The target was a bacterial S-adenosylmethionine tRNA ribosyltransferase.

Target sequence: MSEKRLREAILRLACERAPGKTICPSDAARAVGGDDWRDLMEAARDIARDLARAGDVEIMQRGEVIDPEAQWRGPIRIRARPR

Starting nanobody, numbered sequentially along the chain: QVQLVESGGALVQPGGSLRLSCAASGFTENIHVMRWYRQAPGKEREWVAAINRRTGSTTYEDSVKGRFTISRDDARNTVYLQMNSLKPEDTAVYYCAAIVIPFVIAEGLWRLRIHWGQGTQVTVSS

Modelled complex:
């Protein structure tokens, strides 16, 4: 249930930004979890990876698109990739 | 499927105004954001404006802020771009686009899709 809501939130929030602009996983986690958003952070990052594998978003770090299969550390950004 | 038809493109003088329309038809329920793009000769297509279908919230590229207004008529499934204070630099083919998040029963079929109209020519010249 939370997975589908997080997936929808990531896509919705990312495509609401101007093309090229990004969101972070916490934007989606807050939209779904309210005050409990921190409990959803691991799931939001995992779902962002799944969406990037599917080609719906890009995962970005330090202004660069990173491979969704790579292991990364630290904050990421998410950019919509409507096709 | 979603189909988009733009209209209203014309030849106008600098300083003039023009209103473009984009009529959406087909499976429009899943349209989340409507956008206008433009493509000038020899340039890449660039984003101009967007309207969030759920909230009505609007955003604009810096170069058109204050001159262009995106708006909607939900009863007609139509989006407008009011263009004021037109400049020769605004000359382009203007495209309507719809960002769609299909509700799909099967897992893994969430696809962020963009549907394009055929474009309408705007020419700003003396």

All structures and binding outcomes described here were computed predictions, not laboratory measurements.

The first variant, His32→Tyr/Ile114→Glu, had much weaker predicted binding than its parent, the starting design. His32 in CDR1 had rested against target Arg12, Cys15 and Glu16 and hydrogen-bonded to Glu16, while Ile114 in CDR3 had lain against target Pro82 and Arg83. The variant could not be placed reliably on the target. Tyrosine may have been too long to keep the hydrogen bond, or glutamate too polar beside the proline ring.

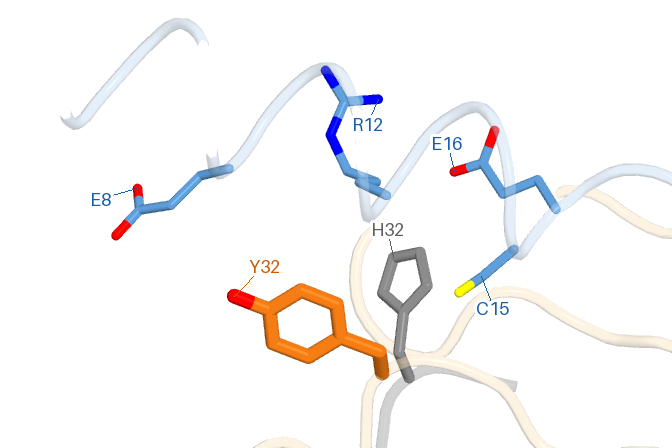
His32→Tyr near target Glu8, Arg12, Cys15 and Glu16, with the old side chain in gray, the new one in orange and target residues in blue. These views use one predicted model apiece and draw its polar contacts as dashes; the text counts only contacts that most of the models share.

Arg35→His/Leu112→Ile/Arg113→Tyr improved predicted binding and became the parent. In CDR1, His35 still touched target Pro19 but lacked arginine's hydrogen bond to the Cys15 backbone. In CDR3, Ile112 kept the backbone hydrogen bond with target Arg83, lost the one to Asp56, and traded packing against Cys15 and Ala80 for Leu11. Tyr113 settled against target Arg83, which Arg113 had only grazed. Nearby, binder Arg111 gained contact with target Asp56, and binder Ile114 lost contact with Arg83. Replacing a positive charge with an aromatic ring beside a target arginine may have helped, but this variant alone could not apportion the gain.

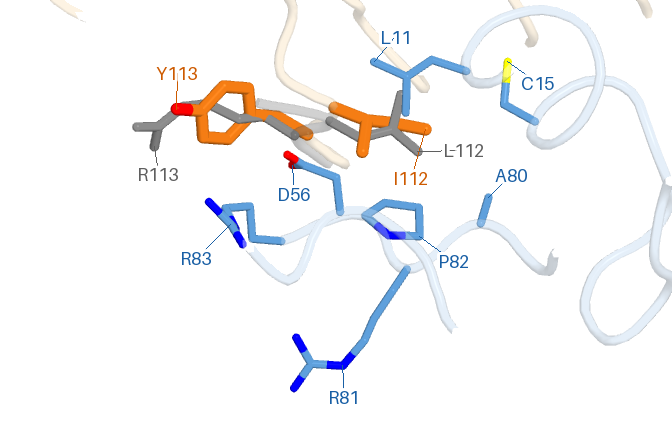
Leu112→Ile/Arg113→Tyr with target Leu11, Cys15, Asp56 and Ala80 through Arg83.

With Val33→Tyr/Ile101→Leu/Ile112→Leu, predicted affinity was far lower. In the parent, Val33 in CDR1 had sat against Cys15 and Glu16 of the target helix, Ile101 in CDR3 against Leu11 and Arg12, and Ile112 against Leu11, Asp56 and Pro82. No dependable model of the new complex emerged. Each change removed a beta-branched side chain, so a disturbed fit along the helix was plausible.

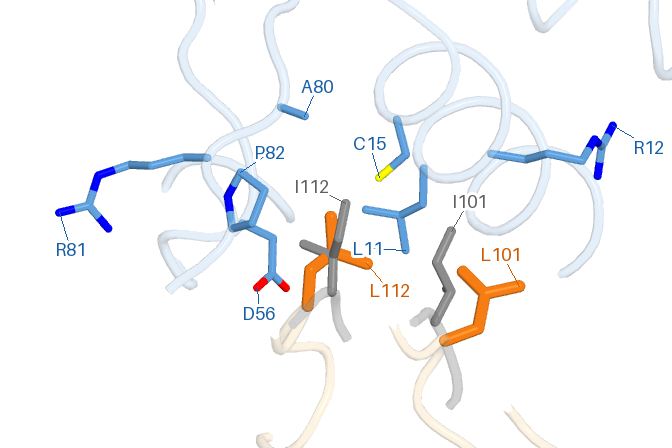
Ile112→Leu/Ile101→Leu among target Leu11, Arg12, Cys15, Asp56 and Pro82.

Arg54→Asp/Ile114→Met was predicted to diminish binding sharply. Arg54 in CDR2 had formed a salt bridge with target Glu16, despite lying near the positive charge of target Arg12, and Ile114 had touched target Pro82. The variant's position on the target was uncertain. Aspartate could have eased repulsion from Arg12, but at the likely cost of repelling Glu16 instead. The effect of the more flexible methionine could not be separated out.

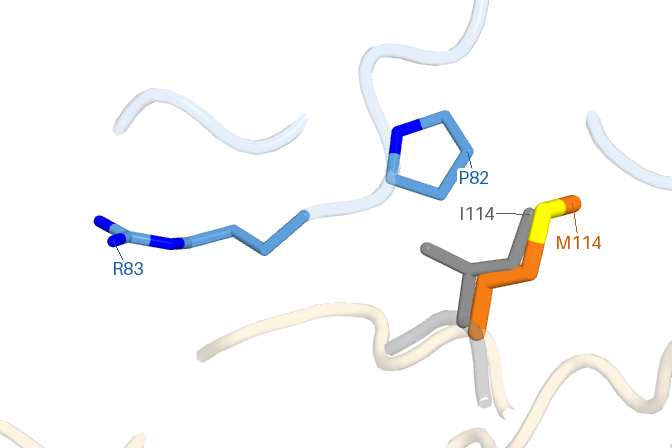
Ile114→Met beside target Pro82 and Arg83.

Ile112→Leu, made alone, left predicted binding much weaker. Leucine kept the backbone hydrogen bond with target Arg83 and regained the one to Asp56, but its packing shifted from Leu11 and Asp56 to Cys15, with Pro82 retained. Binder Arg111 also stopped packing against target Asp56, as did binder Tyr113 against Arg83. Isoleucine's shape therefore seemed to seat this whole stretch of CDR3, a benefit that the restored hydrogen bond did not replace.

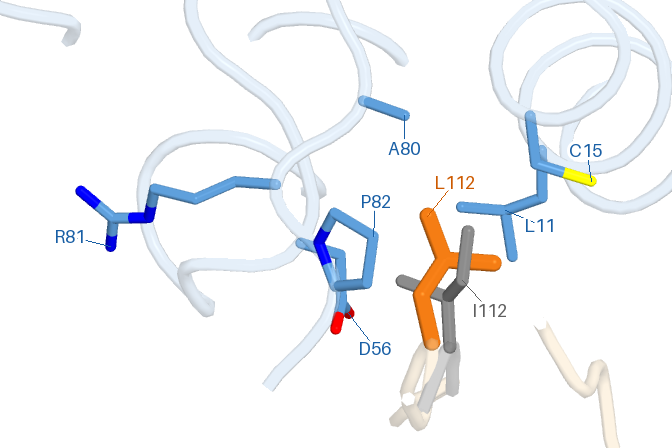
Ile112→Leu with target Leu11, Cys15, Asp56 and Ala80 through Pro82.

After Arg111→Lys, predicted binding was essentially unchanged, and the parent was kept. Like arginine, lysine at this CDR3 position lay against target Asp56 and formed a salt bridge with it, while remaining near the like-charged Arg83. Binder Ile112 lost its contact with target Leu11 at no evident cost. A long, positively charged side chain appeared sufficient here.

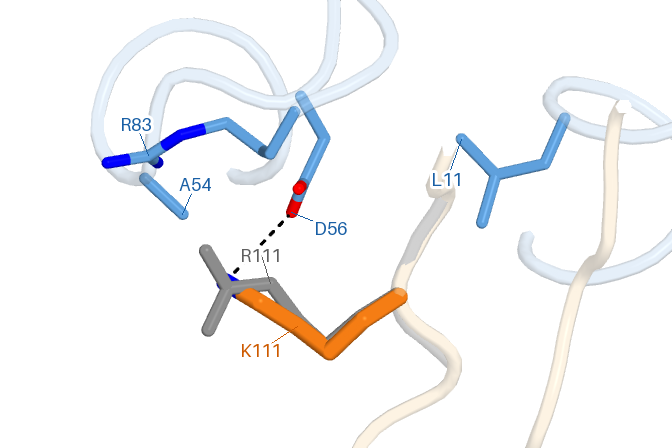
Arg111→Lys near target Leu11, Ala54, Asp56 and Arg83.

Val33→Leu/Arg54→Leu gave a far lower predicted affinity. Both original residues had met target Glu16, Val33 by packing against it and Cys15, and Arg54 through the salt bridge. The variant had no trustworthy bound arrangement. Leucine at 54 could not pair with an acid, and the added bulk at 33 may have crowded the helix.

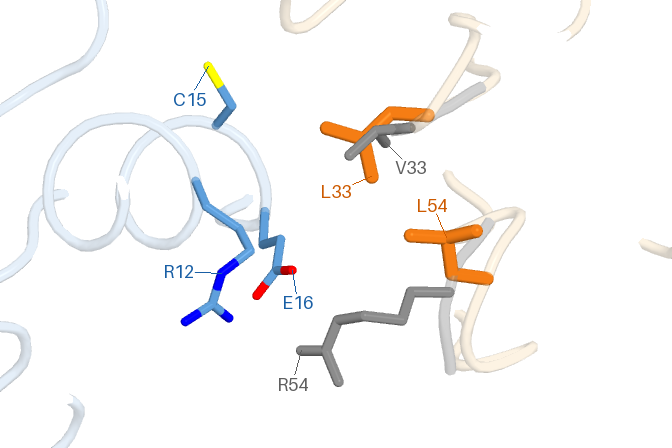
Val33→Leu/Arg54→Leu beside target Arg12, Cys15 and Glu16.

The single change Ile99→Phe greatly reduced predicted binding. Ile99, near the start of CDR3, had touched target Cys15 and Pro82. Phenylalanine kept those contacts and reached target Ala18, while the binder's framework residue Trp47 lost its contact with Ala18 and binder Ile112 gained one with Cys15. The ring was probably too large for this space, reaching further only by disturbing its neighbors.

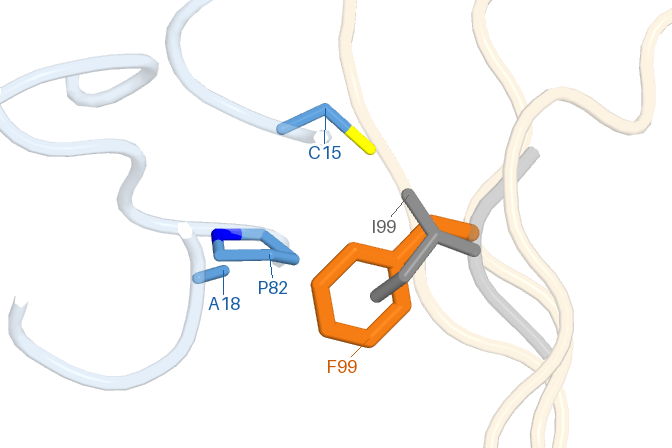
Ile99→Phe with target Cys15, Ala18 and Pro82.

For Val33→Ala/Ile112→Asn, predicted binding was much weaker. Val33 had covered target Cys15 and Glu16, and Ile112 had fitted against Leu11, Asp56 and Pro82. The new complex was too uncertain for its contacts to be read. Alanine may have left a gap against the helix, and asparagine would have brought a polar amide into a largely nonpolar site.

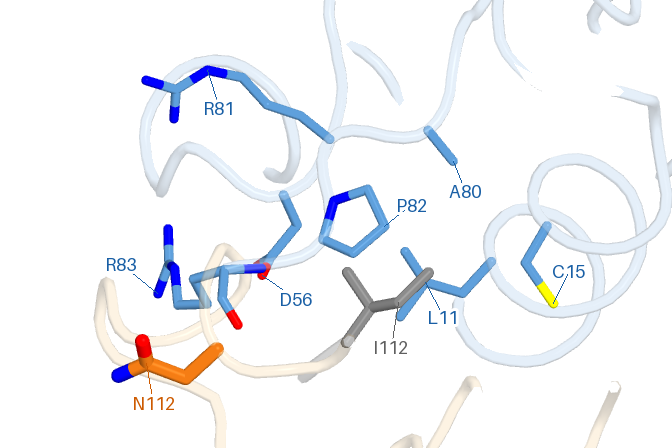
Ile112→Asn, with the variant laid onto the parent's pose, near target Leu11, Cys15, Asp56 and Ala80 through Arg83.

Ile99→Leu/Tyr113→Leu lowered predicted affinity by a wide margin. Leu99 still met target Cys15 and Pro82, but Leu113 only brushed Arg83, where tyrosine had packed. Binder Ile112 exchanged target Asp56 for Ala80, and binder Ile101 picked up Cys15. Losing a flat ring against the arginine was one plausible cause, and altered branching at 99 was another.

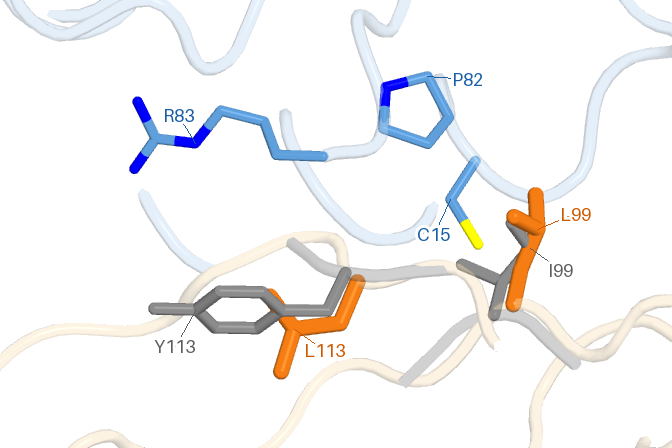
Ile99→Leu/Tyr113→Leu beside target Cys15, Pro82 and Arg83.

Arg54→Tyr/Arg111→Tyr/Tyr113→Trp was predicted to diminish binding severely. The parent's arginines had formed salt bridges with target Glu16 and Asp56, respectively, and Tyr113 had leaned on target Arg83. The variant found no convincing placement. Neutral rings could not have preserved the charge pairing, which may explain the result, although the larger tryptophan could also have contributed.

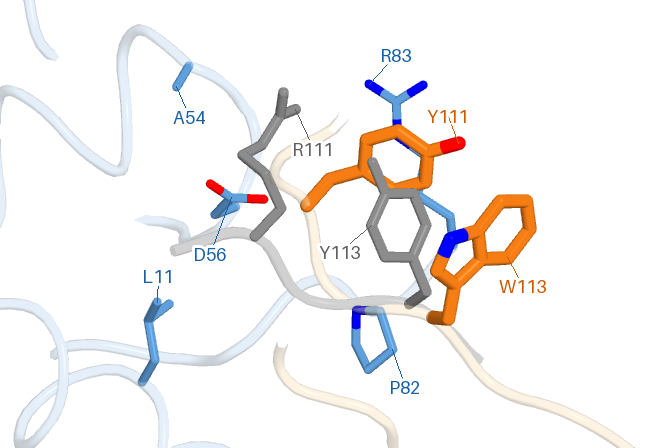
Arg111→Tyr/Tyr113→Trp with target Leu11, Ala54, Asp56, Pro82 and Arg83.

Leu109→Asp made predicted binding far weaker. Leu109 in CDR3 had rested against target Arg7. Although opposite in charge to that arginine, aspartate made no lasting contact with the target. The loop's other contacts shifted too: Ile101 moved from target Arg12 to Cys15, Phe103 reached Glu8 and Leu11, and Arg111 and Ile112 no longer packed against Asp56. Nonpolar contact with Arg7 apparently helped hold the loop in place.

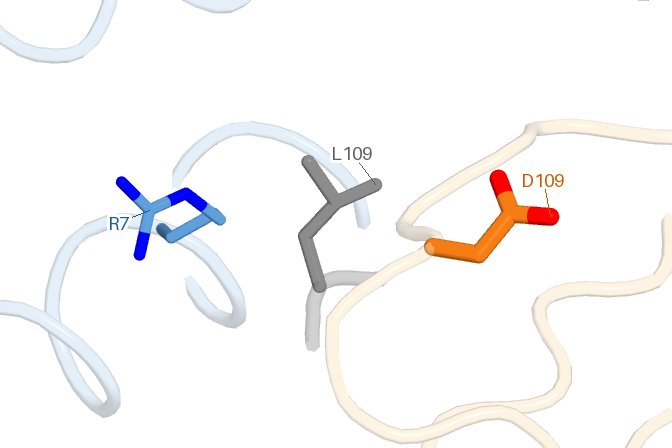
Leu109→Asp and target Arg7.

Asn52→Ile/Trp110→Phe was predicted to boost binding, and this variant became the parent. In CDR2, Ile52 stayed against target Glu16 without asparagine's hydrogen bond. In CDR3, Trp110 had lain against target Arg7 and Glu8, whereas Phe110 merely skimmed Asp56. These contacts did not explain the gain, and neither change was tested alone.

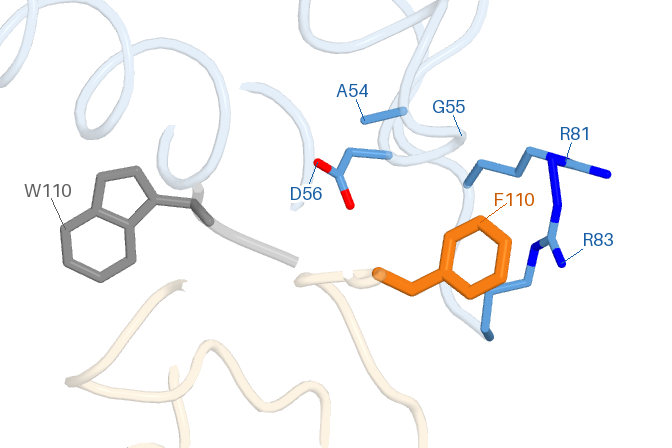
Trp110→Phe, with the old binder laid onto the new pose, near target Ala54, Gly55, Asp56, Arg81 and Arg83.

With Glu29→Phe/Ile52→Ala/Phe110→Thr, predicted binding was greatly reduced. Position 29 in CDR1 had no consistent target contact before or after. Ala52 still touched target Glu16, and Thr110 met Leu11 in place of phenylalanine's glancing contact with Asp56. The smaller side chains at 52 and 110 may have buried less surface, but the contacts offered no clear cause.

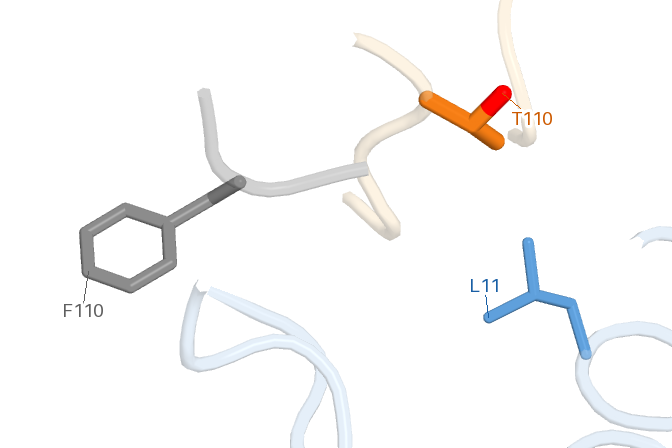
Phe110→Thr, with the old binder laid onto the new pose, beside target Leu11.

Ile52→Ala/Ile99→Leu/Ile112→Leu had much lower predicted affinity than the parent. Ala52 remained on target Glu16, and Leu99 on Cys15 and Pro82. Leu112 lost target Leu11 while gaining packing and a backbone hydrogen bond with Asp56, and binder Arg111 came to rest against target Arg83. Leucine at 112 had already been costly alone, making it a likely contributor without excluding the other changes.

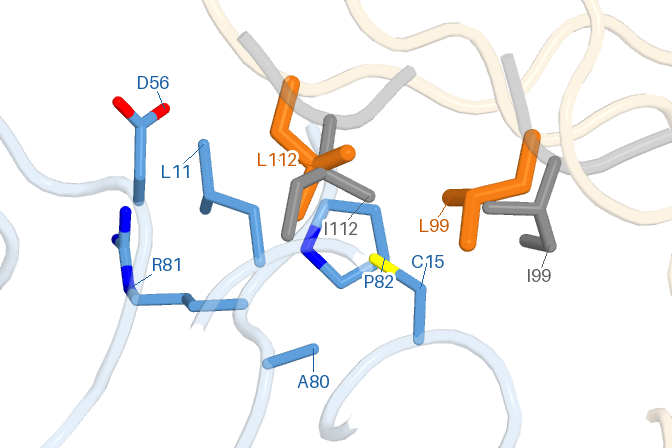
Ile112→Leu/Ile99→Leu among target Leu11, Cys15, Asp56 and Ala80 through Pro82.

His35→Arg gave stronger predicted binding and was kept. Arginine preserved the contact with target Pro19 and restored the hydrogen bond to the Cys15 backbone, presumably because its longer side chain could reach a carbonyl near the end of the helix. This suggested that the earlier variant introducing His35 had improved in spite of that change.

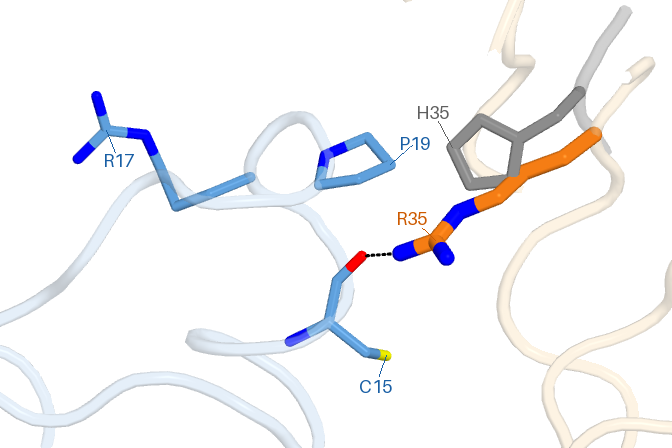
His35→Arg near target Cys15, Arg17 and Pro19.

That variant was the best overall. It differed from the starting design by Asn52→Ile/Trp110→Phe/Leu112→Ile/Arg113→Tyr, and it had far stronger predicted binding and a confidently modelled interface.

Final sequence: QVQLVESGGALVQPGGSLRLSCAASGFTENIHVMRWYRQAPGKEREWVAAIIRRTGSTTYEDSVKGRFTISRDDARNTVYLQMNSLKPEDTAVYYCAAIVIPFVIAEGLFRIYIHWGQGTQVTVSS

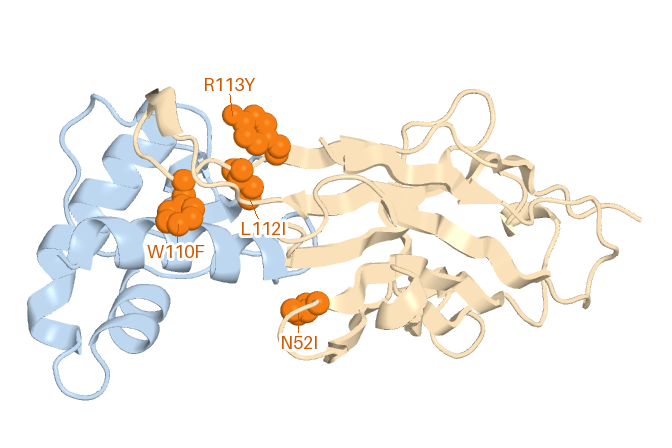
The whole final complex, with the target in pale blue, the binder in pale orange and side chains that differ from the start as orange spheres.

The predictions favored a binder that laid compact nonpolar side chains along the target helix and the adjoining surface around Asp56 and Pro82. Binder Val33 and Ile52 met target Glu16, Ile101 covered Leu11 and Arg12, and Ile99 and Ile112 spanned Cys15 and Pro82, with the Ile112 backbone hydrogen-bonded to Arg83. Single changes supported isoleucine over leucine at 112 and over phenylalanine at 99.

Around that core, they favored long, positive binder side chains: Arg35 for the target Cys15 backbone, Arg54 for Glu16, and arginine or lysine at 111 for Asp56. The target's basic residues were largely met by nonpolar or aromatic groups, with Leu109 on Arg7, Tyr113 on Arg83 and Phe103 on Lys4. Binder Phe110 lay against target Lys4, Arg7 and Glu8, though its placement varied between models. Binder His32, Trp47 and Ile114 completed the interface at target Arg12, Ala18 with Pro19, and Pro82, respectively.

The clearest choices to avoid in the binder, on these predictions, were leucine at 112, phenylalanine at 99, aspartate at 109 and, less severely, histidine at 35. Resizing Val33, shrinking Ile52 and replacing Arg54 or Ile114 were also disfavored, but only in combination with other changes, so their individual costs remained uncertain.